# Substitutions in a nanobody directed at an S4 RNA-binding domain

The target was the S4 RNA-binding domain of tyrosine--tRNA ligase from Lachnoclostridium phytofermentans.

Target sequence: IDLITMMIDAKLATSRSDARRNIEQGGVSVNDVKVTDFARKFKSNDFNDDGALLVKKGKKAYHLFRA

Starting nanobody, numbered sequentially along the chain: QVQLVESGGGLVQAGGSLRLSCAVSGRTSSIRMLGWFRQAPGKEREFVATIFWHSDITLYADSVKGRFTISRDTAKNMVFLQMNSLKIEDTALYYCAVSLTRTFNLDYVLELFDYWGQGTQVTVSS

All structures and outcomes here came from predictions of the interface, and none was checked by experiment.

## F to R at position 52 and R to L at position 102

In the starting binder, F52 of CDR2 rested on target L64, while R102 of CDR3 made a backbone hydrogen bond with L64 and lay against both it and target R66. With arginine at 52 and leucine at 102, the variant ranked lower. It could not be placed reliably on the target. A charge beside the hydrophobic L64 may have been costly, but the substitutions were not separated.

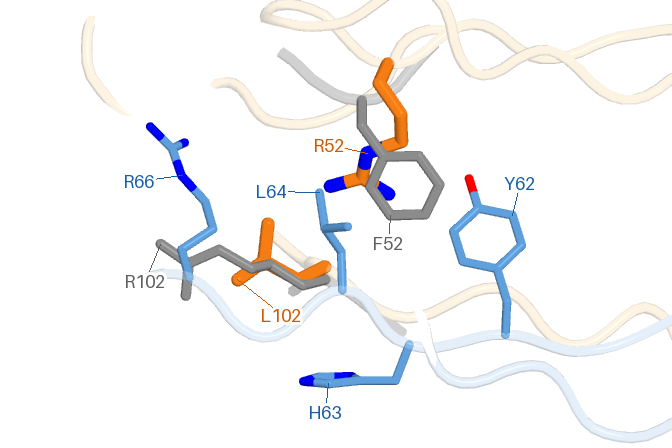
F to R at position 52 and R to L at position 102 near target L64 and R66, with old side chains gray, new ones orange and target residues blue. Each close-up shows one of several predicted models, with close polar atoms joined by dashes; the text follows the consensus of the predictions, so the two can differ.

## L to W at position 59 and T to L at position 103

Binder L59, which touched target Y62, became tryptophan, and T103, which hydrogen-bonded to target H63, became leucine. The modelled interface deteriorated relative to the start, and no dependable binding geometry emerged. Leucine lacks threonine's hydroxyl and tryptophan needs extra room, so either could have been responsible.

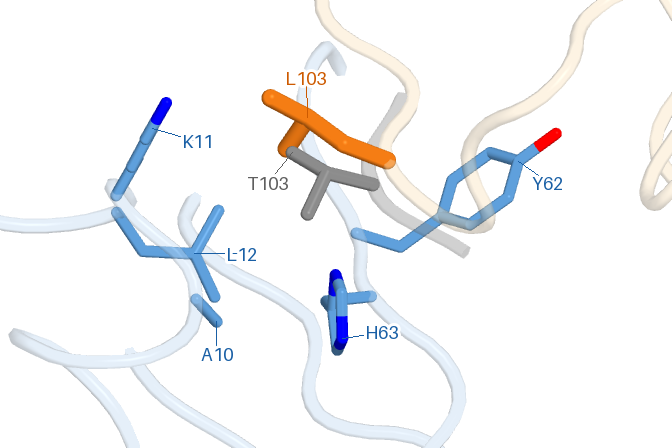
T to L at position 103, with target A10, Y62 and H63.

## F to N at position 104 and L to F at position 106

Asparagine replaced binder F104 and phenylalanine replaced L106. The old residues had lain against target Y62 and K60, respectively, each bonded backbone to backbone with its partner. The pair was predicted to be deleterious, leaving the starting design as the current lead. The new contacts were uncertain, although a small polar amide seemed a poor partner for the Y62 ring.

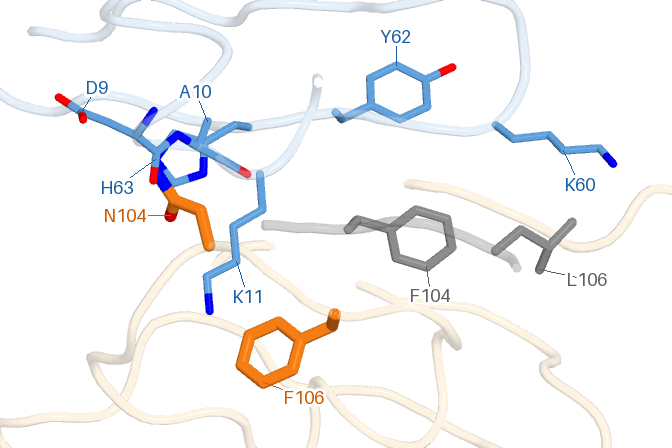
F to N at position 104 and L to F at position 106, overlaid on the earlier pose near target K60, Y62 and H63.

## L to F at positions 59 and 106

Binder L59 and L106, which contacted target Y62 and K60 respectively, both became phenylalanine. This variant ranked higher and became the current lead.

F59 stayed against Y62, while F106 kept its backbone bond and packing with K60 and also reached Y62. Binder D107 settled against K60 as well. The broader aromatic side chains probably enclosed the tyrosine better, though neither could be credited alone.

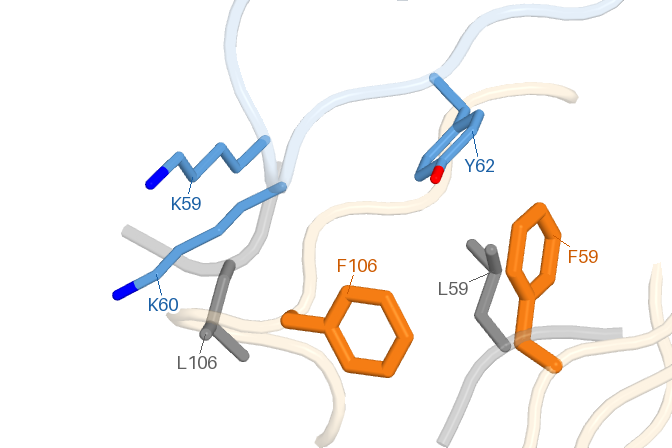
L to F at positions 59 and 106, with target K59, K60 and Y62.

## S to G at position 55 and T to L at position 103

In the current lead, S55 touched target D50 and T103 hydrogen-bonded to target H63. Changing them to glycine and leucine was computed to be unfavorable, and the binder's placement was unresolved. Both variants carrying L103 had now lost ground, which suggested that the bond to H63 mattered, although each included another substitution.

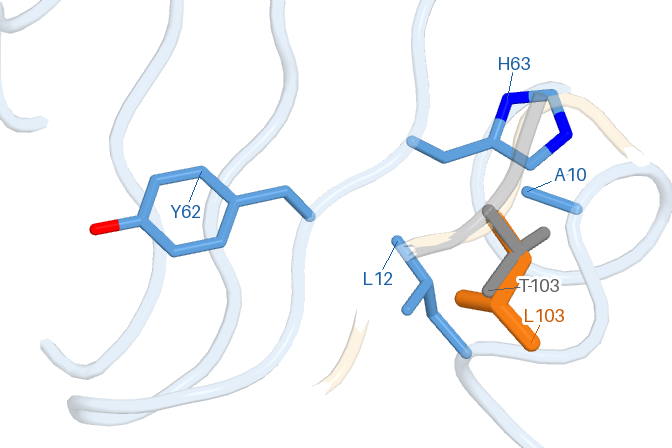
T to L at position 103, beside target L12, Y62 and H63.

## R to I at position 102

Binder R102 met target L64 through packing and a backbone bond, but held its positive charge near target R66. With isoleucine there, the binder was predicted to bind far more weakly. No trustworthy complex was obtained. Removing the like charge was evidently insufficient, and a branched, nonpolar side chain may have suited this partly charged site poorly.

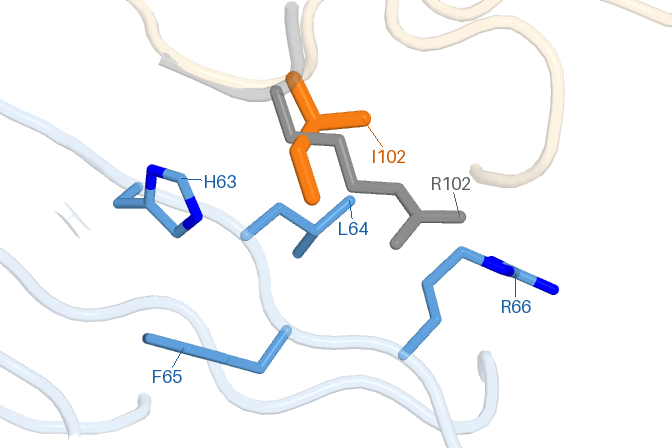
R to I at position 102, with target H63, L64 and R66.

## F to P at position 52 and D to S at position 107

Proline replaced binder F52, which lay on target L64, and serine replaced D107, which packed against target K60 and formed a salt bridge with it. The modelled interface deteriorated sharply, leaving no credible arrangement to inspect. Proline could have distorted CDR2, and serine could not supply the lost negative charge.

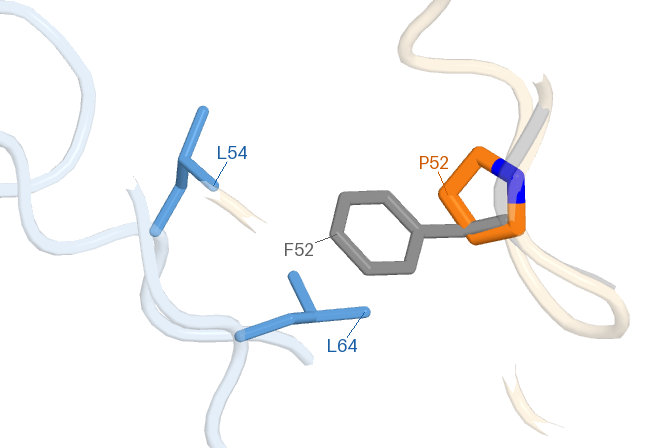
F to P at position 52, overlaid on the earlier pose beside target L54 and L64.

## F to Y at position 52

The binder's F52 ring, in contact with target L64, received a hydroxyl group. The substitution was predicted to be neutral and was not carried forward. Y52 also rested on L64, suggesting that the ring supplied the useful contact and the hydroxyl added little.

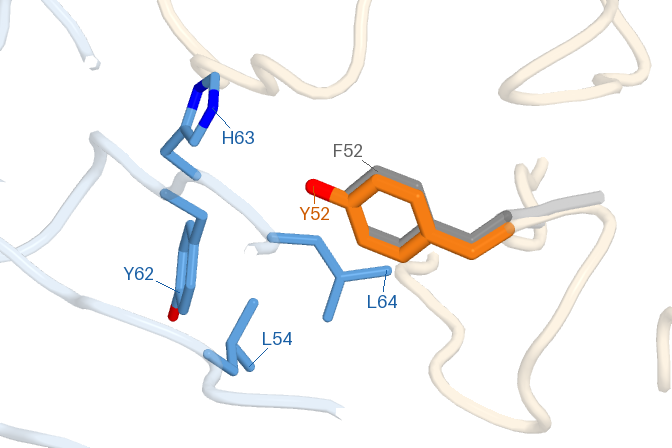
F to Y at position 52, with target L54, Y62 and L64.

## F to G at position 59

Glycine replaced binder F59, whose ring leaned on target Y62. The variant ranked far lower than the current lead and had no well-defined position on the target. Loss of the packing surface was the simplest explanation, perhaps compounded by a more flexible backbone.

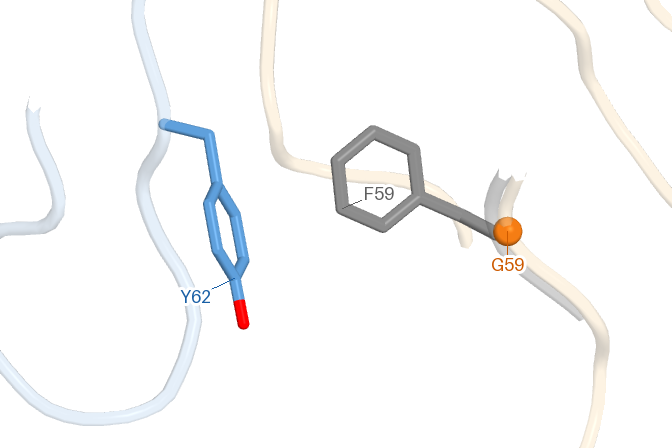
F to G at position 59, overlaid on the earlier pose next to target Y62.

## F to Y at position 59

The same binder residue, F59 against target Y62, next became tyrosine. This was computed to be strongly unfavorable. Without a reliable model of the complex the cause remained open, but the hydroxyl may have lacked room or a bonding partner. A substitution tolerated at position 52 thus did not transfer to position 59.

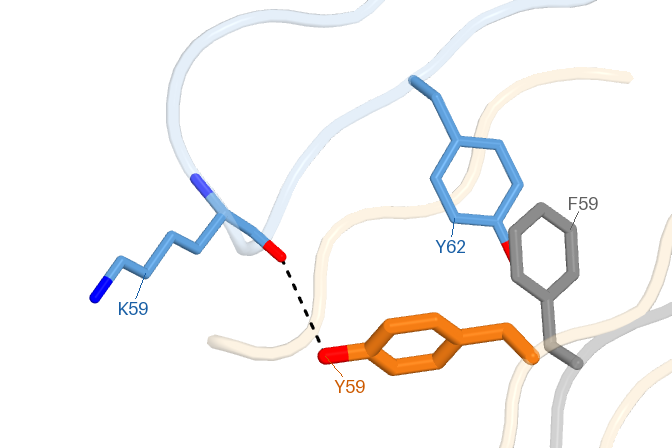
F to Y at position 59, with target K59 and Y62.

## R to D at position 102

Aspartate reversed the charge of binder R102, which bonded to the backbone of target L64 and sat near target R66. The variant was predicted to bind more tightly and became the current lead.

D102 preserved the backbone bond and packing with L64 and formed a salt bridge with R66, although binder R32 now lay near that same positive charge. Turning repulsion into attraction probably explained the gain, something isoleucine could not have achieved.

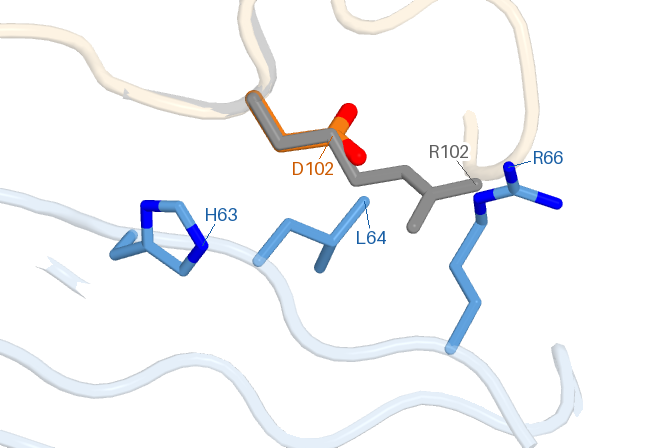
R to D at position 102, with target H63, L64 and R66.

## D to Y at position 107

Binder D107 lay against target K60 and paired with its charge. When tyrosine took its place, the modelled interface deteriorated greatly. Y107 still touched K60, but the salt bridge was gone, implying that contact with this lysine could not make up for charge complementarity.

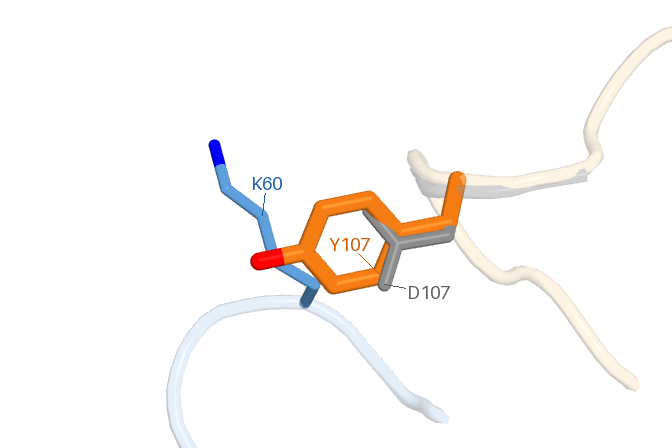
D to Y at position 107, beside target K60.

## W to S at position 53 and F to L at position 104

Binder W53, which had no persistent target contact, became serine. F104, which packed against target Y62 and bonded to its backbone, became leucine. Together they were predicted to be beneficial, and both entered the current lead.

L104 kept the backbone bond but lost the packing. Hydrogen bonds involving backbone atoms now linked binder S53 and R32 to target R66, and binder D56 to the like-charged target D50. Packing diminished between binder H54 and target R66, binder I57 and target L54, and binder D107 and target K60. Removing the bulky tryptophan may have let CDR2 resettle, but its contribution was not isolated.

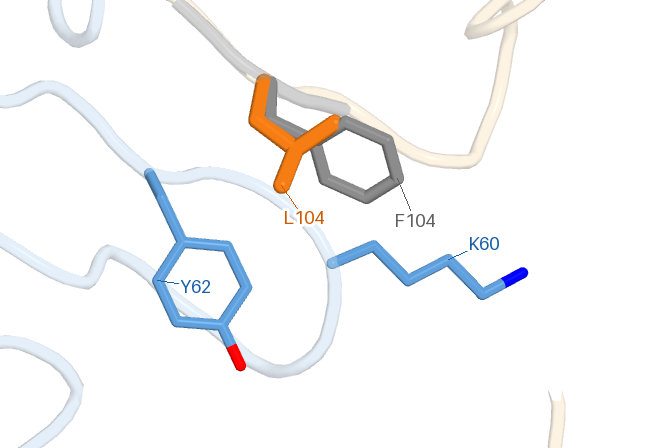
F to L at position 104, with target K60 and Y62.

## H to L at position 54

Binder H54 by now only grazed target R66. With leucine in its place the modelled interface improved, and the substitution was retained.

The new leucine nestled against target A52, L64 and R66. Binder S53 exchanged its backbone-mediated bond to R66 for another hydrogen bond, S55 bonded to target D50, and I57 regained contact with target L54. Binder D56 lost both its bond to D50 and the accompanying like-charge approach. Leucine probably fitted a nonpolar patch completed by the aliphatic stem of R66.

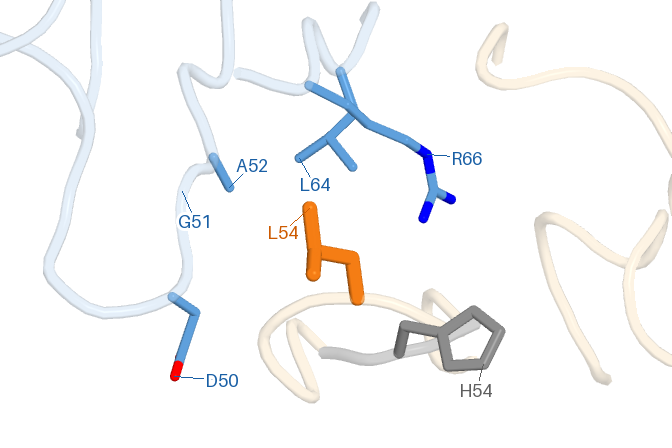
H to L at position 54, with target A52, L64 and R66.

## E to R at position 111

Arginine replaced binder E111, a CDR3 residue with no lasting contact to the target. The variant ranked about level with the current lead, which was kept. R111 did not engage the target either, presumably explaining why this charge reversal mattered so little.

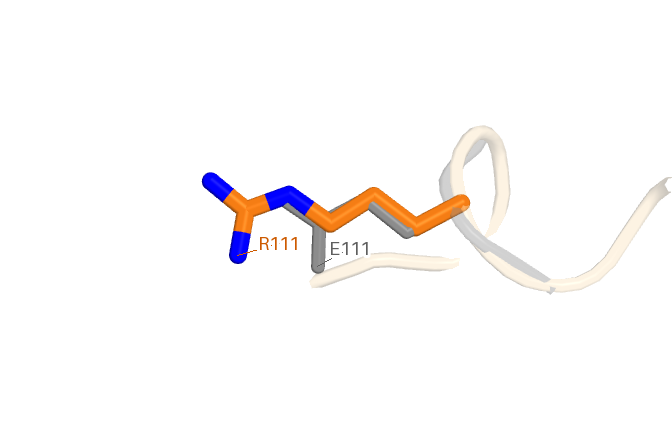
E to R at position 111, with no target residue near enough to be drawn.

## L to Y at position 54 and F to W at position 59

Binder L54, seated against target A52, L64 and R66, became tyrosine, while F59, on target Y62, became tryptophan. Much weaker binding was predicted.

Y54 retained only R66, whereas W59 touched target L54 as well as Y62. Hydrogen bonds from binder R32 and S53 to R66, and from binder S55 to target D50, disappeared. One or both larger rings may have pushed CDR2 out of register.

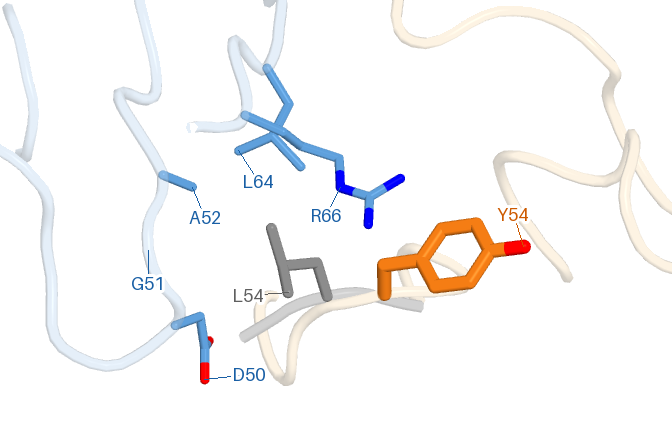
L to Y at position 54, with target D50, A52, L64 and R66.

## I to T at position 57 and D to N at position 102

Threonine replaced binder I57, which contacted target L54, and asparagine replaced D102, which engaged target L64 and formed the salt bridge with R66. The combination was predicted to be strongly deleterious.

T57 only brushed target L54 and L64. N102 kept the backbone pairing, added a bond to the L64 backbone and lay against target H63 and L64, and binder S55 also reached L64. However, R66 lost its salt bridge and its bonds to binder R32 and S53. The missing charge was a plausible cause, though reduced packing at 57 could have contributed.

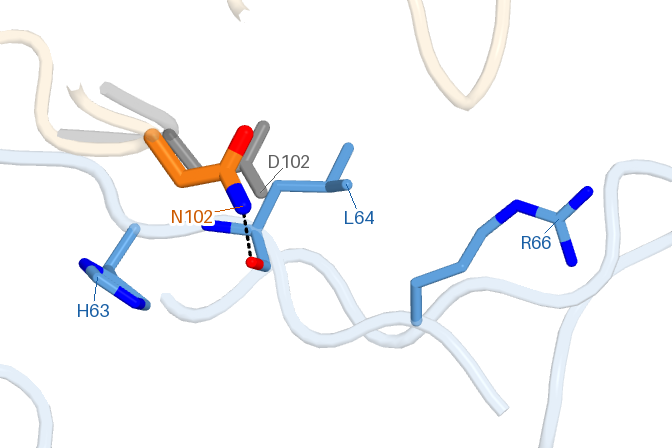
D to N at position 102, with target H63, L64 and R66.

## S to R at position 55

Binder S55 touched target D50 and hydrogen-bonded to it and to target N48. The arginine variant ranked lower. R55 stayed against D50 and formed a salt bridge, but the serine's hydrogen bonds vanished, as did the packing of binder I57 on target L54. The new charge pair apparently did not repay the loss of a compact fit.

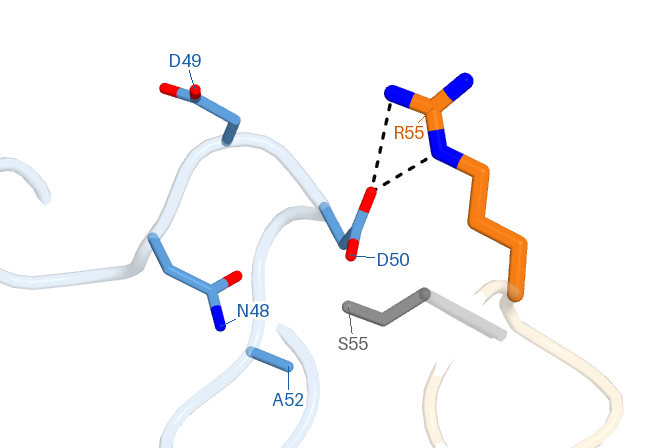
S to R at position 55, with target N48, D49 and D50.

## S to N at position 53

Asparagine replaced binder S53, a hydrogen-bond partner of target R66. The change was computed to be unfavorable and was not kept. N53 bonded to R66 through backbone atoms, while binder L54 lost contact with target A52 and R66, and binder S55 lost its bond to target D50. Even this modest enlargement seemed to displace the neighboring residues.

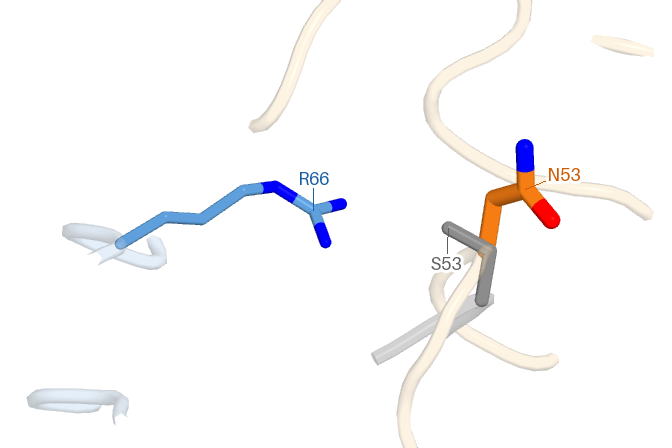
S to N at position 53, beside target R66.

## The resulting design

The best design overall was the lead established by H to L at position 54. It differed from the start in carrying S53, L54, F59, D102, L104 and F106. It ranked far higher than the starting nanobody, although its interface was predicted with only moderate confidence.

Final sequence: QVQLVESGGGLVQAGGSLRLSCAVSGRTSSIRMLGWFRQAPGKEREFVATIFSLSDITFYADSVKGRFTISRDTAKNMVFLQMNSLKIEDTALYYCAVSLTDTLNFDYVLELFDYWGQGTQVTVSS

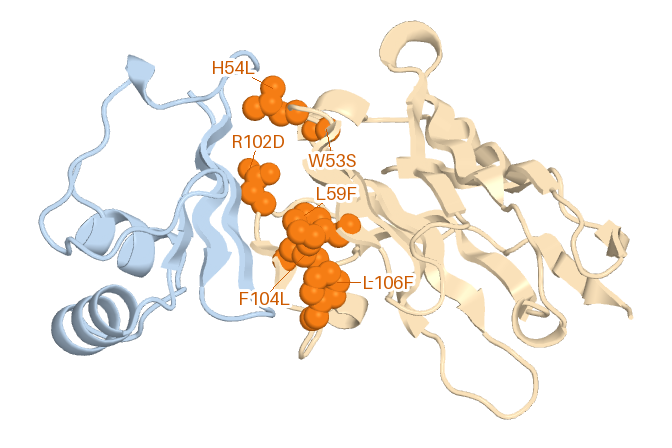
The whole final complex, with the target pale blue, the binder pale orange and side chains that differ from the start as orange spheres.

## What this target wants from a binder

The predictions favored a CDR3 running along the target's strand, with binder positions 102, 104 and 106 bonded backbone to backbone with target L64, Y62 and K60. Acidic residues were preferred at both ends, D102 facing target R66 and D107 facing target K60. Between them, binder T103 bonded to target H63 and N105 touched target A61. Target Y62 was flanked in the final model by binder F59, L104 and F106, with phenylalanine faring best among the residues tried at 59.

In CDR2, the predictions favored small polar residues interspersed with hydrophobic ones. Serines at 53 and 55 supplied hydrogen bonds to target R66 and to target N48 and D50, respectively. Phenylalanine or tyrosine at 52, leucine at 54 and isoleucine at 57 covered the target's A52, L54 and L64.

The single substitutions argued against isoleucine at 102, tyrosine at 107, glycine or tyrosine at 59, and enlarging either serine. Paired substitutions gave less certain warnings against losing the ring at 52, the hydroxyl at 103 or the charge at 102, and against bulkier residues at 54 and 59. A new contact, even a salt bridge, did not ensure a predicted gain when it cost neighboring interactions.